Side-chain choices in a minibinder for a Capnocytophaga protein

The binder covered a stretch of beta strands and the acidic loops around them on its target, an integron-associated effector binding protein domain-containing protein from Capnocytophaga. All structures and effects here were computed, with each outcome resting on how a model rated the predicted interface, and nothing was measured.

Target sequence: MSKHLERLNNIYWSFSKKYYNTVEEFKKDIEEYNLSCENEKEWRLDELVVDEPKIEMQYMAWVDPEHILPNEELMEDDDIFEEEPDDDEYGYQVELAATLLPDNGKSFLGYELLMKVHNQQANKELGDHVFYEGTEIERGENGIAILPIYCGS

Starting binder sequence: MDYLNDPEFRELVLEELKDHVEYKGKKIERLAKKNPEKFFKLLPRILVFVLRYARFRFEKRQKQKQQ

Co-folded model of the target and the binder:
Amino acid sequence: MSKHLERLNNIYWSFSKKYYNTVEEFKKDIEEYNLSCENEKEWRLDELVVDEPKIEMQYMAWVDPEHILPNEELMEDDDIFEEEPDDDEYGYQVELAATLLPDNGKSFLGYELLMKVHNQQANKELGDHVFYEGTEIERGENGIAILPIYCGS
Amino acid sequence: MDYLNDPEFRELVLEELKDHVEYKGKKIERLAKKNPEKFFKLLPRILVFVLRYARFRFEKRQKQKQQ
Repeated sequence: MSKHLERLNNIYWSFSKKYYNTVEEFKKDIEEYNLSCENEKEWRLDELVVDEPKIEMQYMAWVDPEHILPNEELMEDDDIFEEEPDDDEYGYQVELAATLLPDNGKSFLGYELLMKVHNQQANKELGDHVFYEGTEIERGENGIAILPIYCGS
Repeated sequence: MDYLNDPEFRELVLEELKDHVEYKGKKIERLAKKNPEKFFKLLPRILVFVLRYARFRFEKRQKQKQQ
């Protein structure tokens, strides 16, 4: 079981298209967000939260083909882009699996993980499901840690 | 755990099902009309997600009740 997953599920955040270049930049913004919300739970993520050298992030987004990044795959059929878009403005609503690696090669600090989750989605339209609600760890067939990202509106 | 028989869990399942169907509404409608094979592939995936998310929220609420 990963350490401190509960804090990862206590923190509040709103995903956006802002890309973060450093954990310190991300930490400043998300801490200010939680202070402004007067979050009374233990939410600070200065500790390790996932003791895995690799994880698979699963999330939903609206995409065109150019939005698919090298470290992610569609969880949909291979031919989805041959079909009509699901929406005239937003394109195709898909589920994605992205491989995330920690900077130290071994484990994720909480702010690092959530920054990488945020950045993975930053080039994509999320619609009204931008409010992070938490995650959990499941095991895939190859033993990889799978983290579904739960969002609300 | 007997959460499957808990009325609060069943209400969360219904809430999340409604929300997810509304969120994917255009896709569901299009596939139902024009690509029934993919429509029937989509439905089980929605259900799996809804049940997983409802369980996550249910467990979170039970923790909050313990202080």

The 67-residue binder used two helices. The first lay near the target's M60, Q93 and H129, and the second crossed Y150 and E133. Each candidate carried one swap and was compared with its parent, the best design up to that point.

Predicted binding after K to R at position 63 was about the same. The lysine, late in the second helix, had no steady partner, and arginine only grazed the target's N9. The charge was kept and little was added, so the parent stayed.

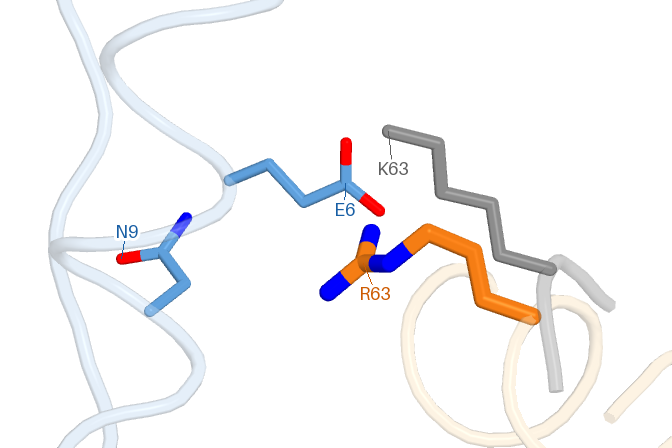
K to R at position 63 near the target's E6 and N9, with the old side chain gray, the new one orange and target residues blue. Throughout, dashed lines are the polar contacts of just the one model drawn; the description keeps to bonds found in a majority of the models.

For R to K at position 55, modelled binding held steady. Arginine in the second helix had formed salt bridges with the target's E136 and E138, while lysine made no lasting contact. Those bridges apparently contributed little, and the swap was not kept.

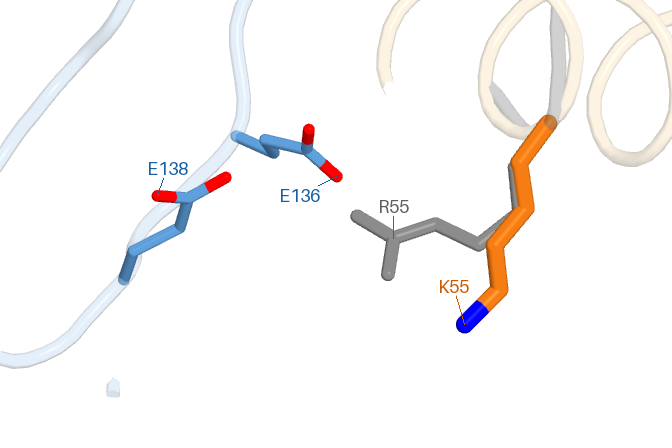
R to K at position 55, with the target's E136 and E138.

The computed reading of R to N at position 30 was a probable loss in affinity. Arginine in the first helix had paired with the target's E83 and D86. The shorter, neutral asparagine found no stable partner and the binder shifted, suggesting that reach and charge helped to locate it against this acidic loop.

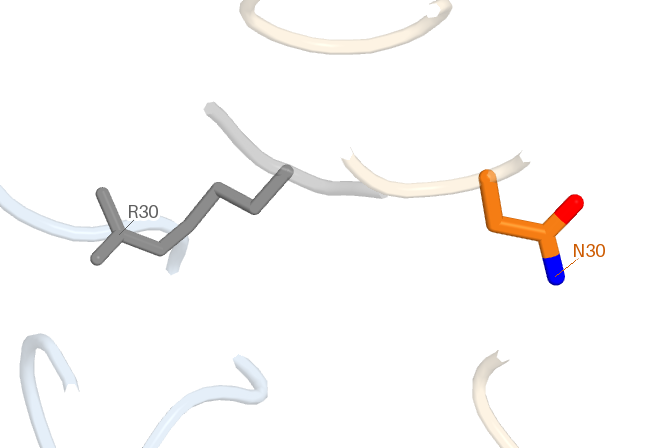
R to N at position 30, with the old binder laid onto the new pose and no target residue near enough to draw.

With K to Q at position 24, the binder was predicted to hold the target far more tightly. Lysine in the first helix had bridged to the target's E95, whereas glutamine packed against M60 and Q93. The neighboring binder residue Y23 also gained packing on the target's W62. A neutral amide probably settled against this uncharged patch more easily than a charge, which is costly to strip of water. This candidate became the parent, and Q24 was carried forward.

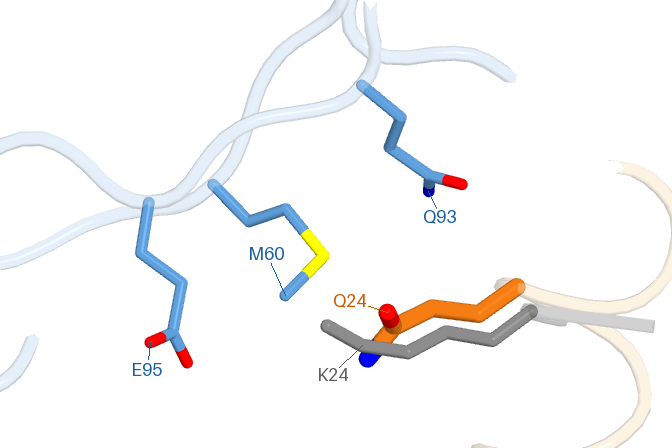
K to Q at position 24, with the target's M60, Q93 and E95.

The expected effect of D to F at position 19 was a large reduction in binding. Aspartate in the first helix had hydrogen bonded to the target's H129, which phenylalanine could only pack against. The binder's Y23 also lost its packing on M60 and its hydrogen bonds to Q93 and L126. The bulky ring may have cost a polar contact and unseated the nearby tyrosine as well.

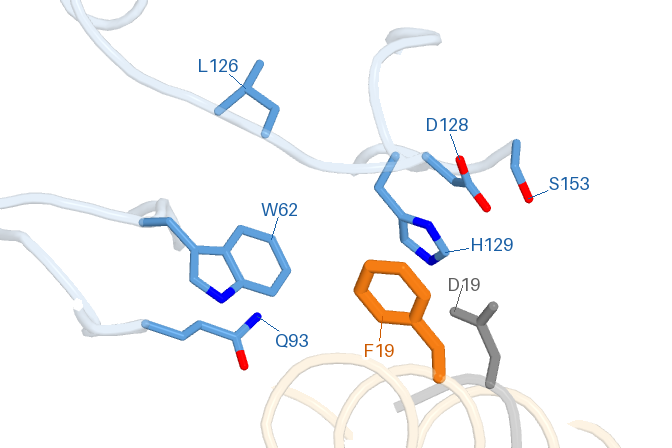
D to F at position 19, with target residues including W62, L126 and H129.

Binding after Q to E at position 64 was computed to be essentially unchanged. Glutamine near the binder's tail had only brushed the target's K41, and glutamate formed a salt bridge with it. Exposed charge pairs often gain little over contact with water, which may explain the result. The parent was retained.

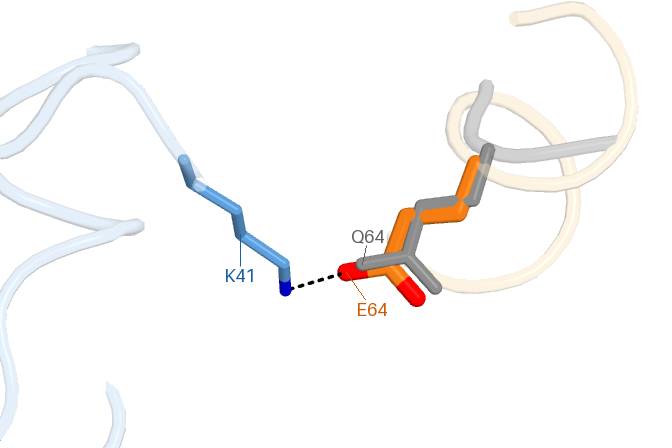
Q to E at position 64, with the target's K41.

For R to Y at position 45, predicted binding was much lower. Arginine in the second helix had bridged to the target's E95, packed on M75 and hydrogen bonded to its backbone. With tyrosine, the binder could not be placed reliably, so there were no new contacts to interpret. A rigid, neutral ring presumably could not replace a flexible positive side chain here.

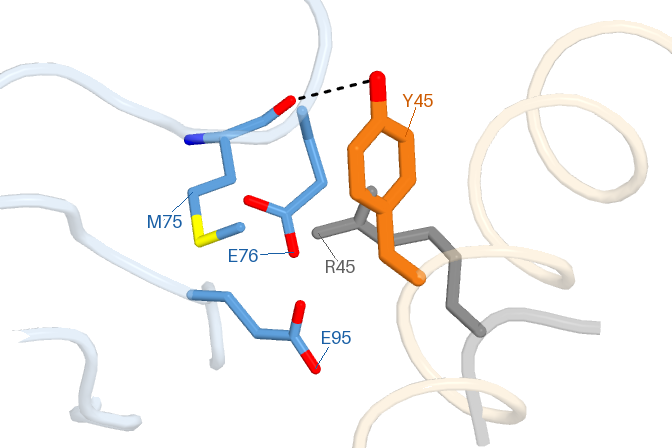
R to Y at position 45, with the target's M75, E76 and E95.

R to N at position 30, now made in the Q24 parent, read as a large loss in predicted affinity. Here arginine had hydrogen bonded to the backbone of the target's E83, packed on E84 and P85, and bridged to E89. Asparagine managed only a hydrogen bond to D86. Arginine's partners differed between the parents, but in both its length and charge seemed to suit the loop.

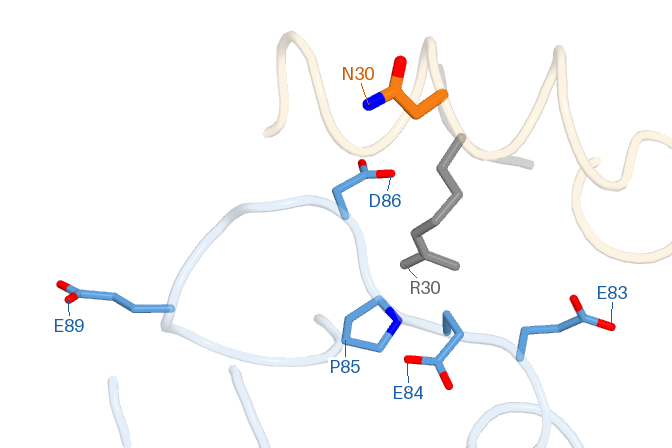
R to N at position 30, with the target's E83, E84, P85, D86 and E89.

With Y to L at position 23, the binder was modelled as holding the target far more loosely. Tyrosine in the first helix had packed on the target's M60, W62 and H129, with hydrogen bonds to Q93 through its own backbone and to the backbone of L126. Leucine kept only the packing on W62 and H129. The site appeared to need a broad ring with a polar tip, beyond simple hydrophobicity.

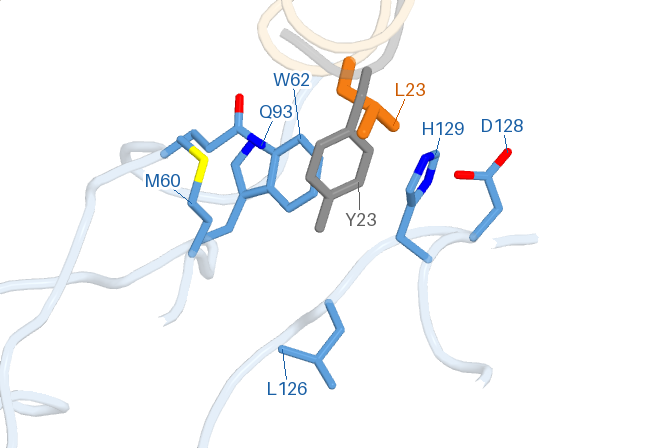
Y to L at position 23, with target residues including M60, W62, Q93, L126 and H129.

The effect of L to D at position 31, judged against the parent, was a sharp reduction in predicted binding. Leucine in the first helix had rested against the target's E83. Aspartate gave up that packing and put a negative charge near the target's E76. Repulsion in an already acidic region was a likely cause.

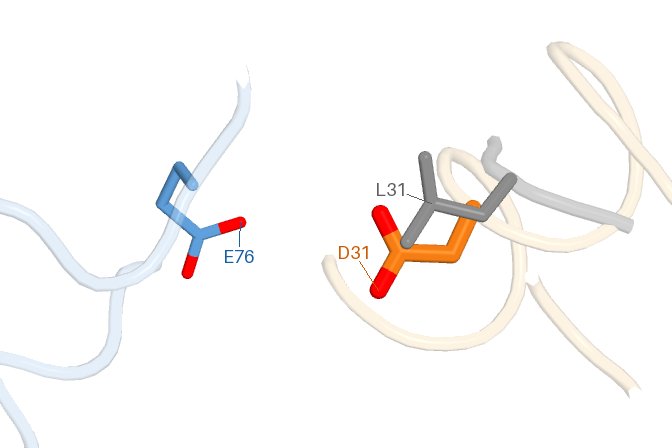
L to D at position 31 beside the target's E76, with the old binder laid onto the new pose.

Binding after K to N at position 60 was expected to be much the same. Lysine in the second helix had hydrogen bonded to the backbones of the target's N9 and E133, and asparagine made no persistent contact. These bonds near the edge of the interface seemed dispensable, though the parent kept its lysine.

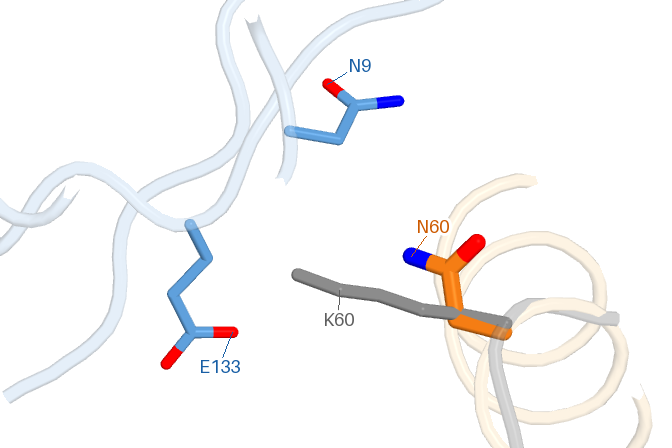
K to N at position 60, with the target's N9 and E133.

For R to N at position 52, computed binding stayed level. Arginine in the second helix had bridged to the target's E138, packed on P148 and hydrogen bonded to Y150. Asparagine only skimmed E136, E138 and Y150. The contacts did not explain why so much could be given up without penalty, and the parent stood.

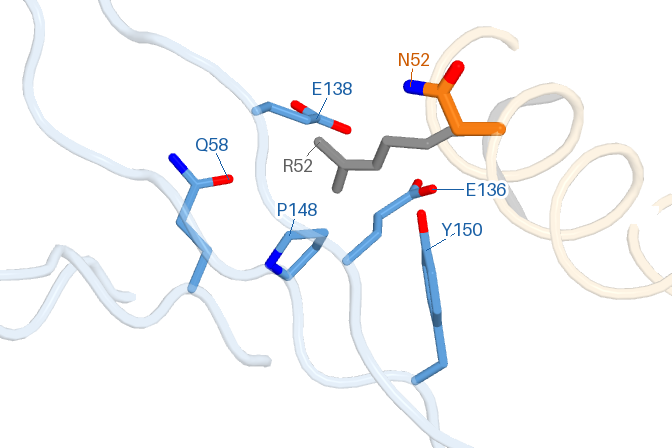
R to N at position 52, with target residues including E136, E138, P148 and Y150.

The prediction for F to L at position 56 was a probable loss in affinity. Phenylalanine in the second helix had packed across the target's N9, E133, G134 and Y150. Leucine reached only G134 and Y150, so it likely covered too little of this surface.

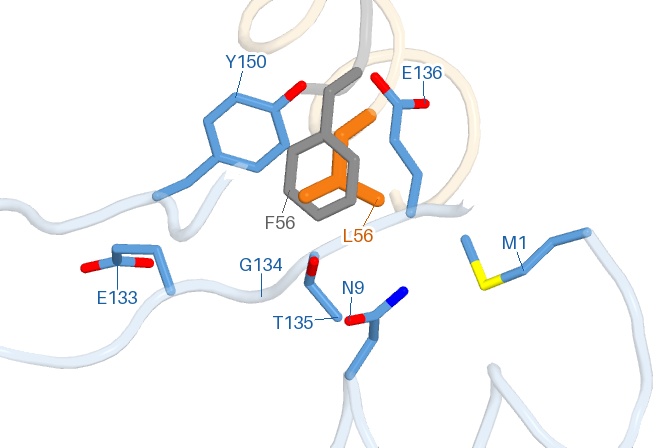
F to L at position 56, with target residues including N9, E133, G134 and Y150.

With F to R at position 56, the binder was expected to attach far more loosely. The phenylalanine packing was removed, and no trustworthy placement of the binder emerged. Despite the glutamates nearby, the spot over the target's G134 and Y150 seemed to favor a nonpolar side chain.

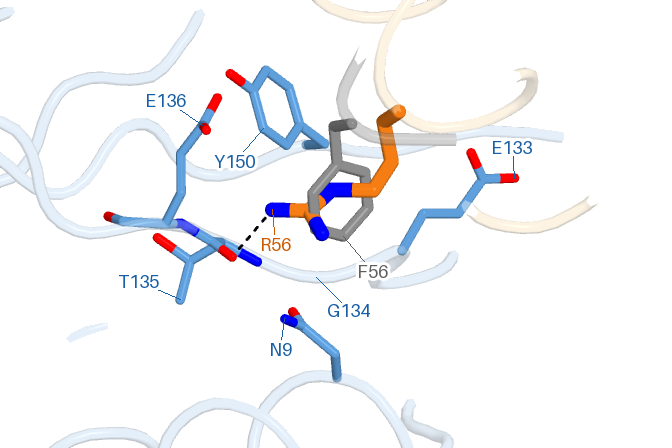
F to R at position 56, with target residues including E133, G134, E136 and Y150.

The modelled effect of R to G at position 55 was neutral. Glycine abandoned arginine's bridges to the target's E136 and E138 and made no lasting contact of its own. Together with the lysine result, this suggested that the interface depended little on this side chain. The parent was unchanged.

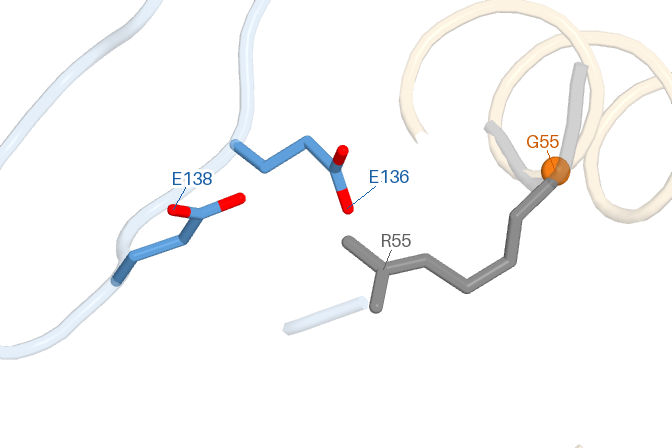
R to G at position 55, with the target's E136 and E138.

Predicted binding after F to H at position 56 was much weaker. Histidine packed on the target's G134, T135 and Y150 and hydrogen bonded to the backbone of E133, but lost phenylalanine's contact with N9. A ring alone was evidently not enough. Leucine had fared less badly than histidine or arginine, implying that nonpolar character mattered most here, with size or shape adding to it.

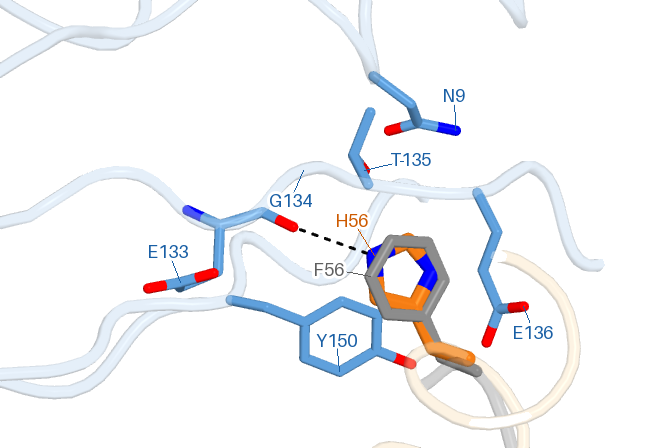
F to H at position 56, with target residues including N9, E133, G134, T135 and Y150.

For Q to R at position 24, expected binding was far lower. Arginine kept glutamine's packing on the target's M60 and Q93, and added hydrogen bonds to Q93 and a salt bridge to E76. However, the binder's Y23 lost its packing on M60 and W62 and its backbone hydrogen bond to Q93. Like the original lysine, a long positive side chain seemed to keep the tyrosine from seating fully, whatever contacts it made itself.

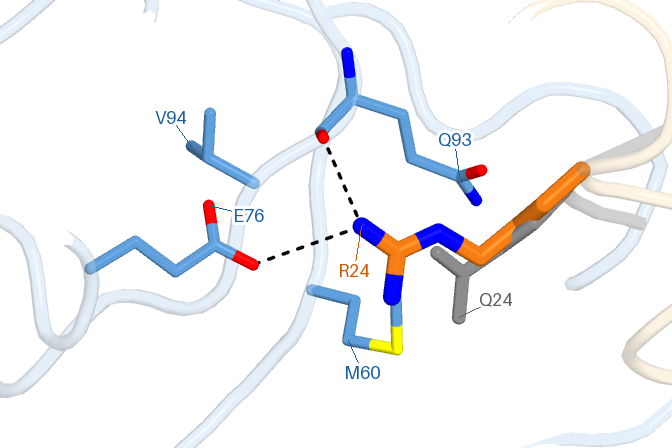
Q to R at position 24, with the target's M60, E76, Q93 and V94.

The computed reading of Y to K at position 53 was a probable gain in affinity. Tyrosine in the second helix had hydrogen bonded to the target's E133 and packed on Y150. Lysine kept the packing, formed a salt bridge with E133 and hydrogen bonded to the backbone of C151. Its carbon chain and charged tip apparently served both needs, outweighing a new like-charge approach between the binder's E16 and the target's E133. The swap was kept.

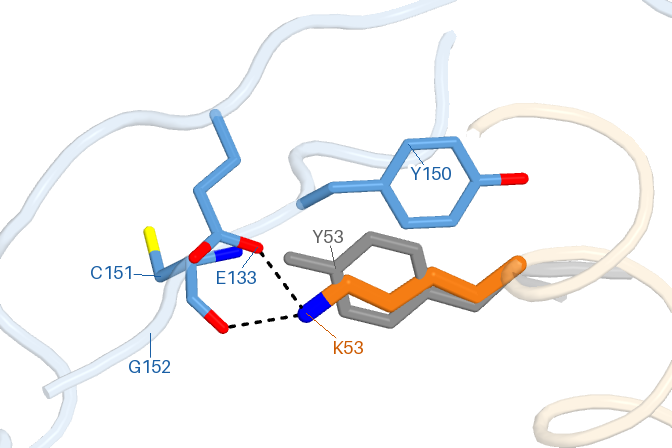
Y to K at position 53, with the target's E133, Y150, C151 and G152.

The best design overall combined K to Q at position 24 with Y to K at position 53. It had a confidently modelled interface and was predicted to bind far better than the starting binder.

Final binder sequence: MDYLNDPEFRELVLEELKDHVEYQGKKIERLAKKNPEKFFKLLPRILVFVLRKARFRFEKRQKQKQQ

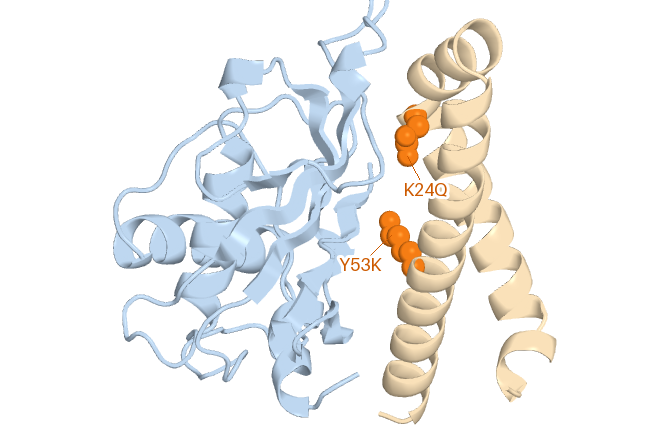
The whole final complex, with the target pale blue, the binder pale orange and the side chains that differ from the start as orange spheres.

The predictions favored a binder whose first helix set a tyrosine at position 23 against the target's M60, W62 and H129, flanked by a small polar aspartate at 19 and a neutral glutamine at 24. Along the acidic loop they favored arginine at 30 and nonpolar leucine at 31. On the second helix they favored arginine at 45 facing the target's E95, lysine at 53 pairing with E133, and phenylalanine at 56 over G134 and Y150. Binder positions 52, 55, 60, 63 and 64 tolerated the individual swaps tried, even when salt bridges came or went. The changes to avoid were a bulky ring at 19 or 45, a positive charge at 24, a negative charge at 31, shorter side chains at 23 or 30, and smaller or more polar ones at 56.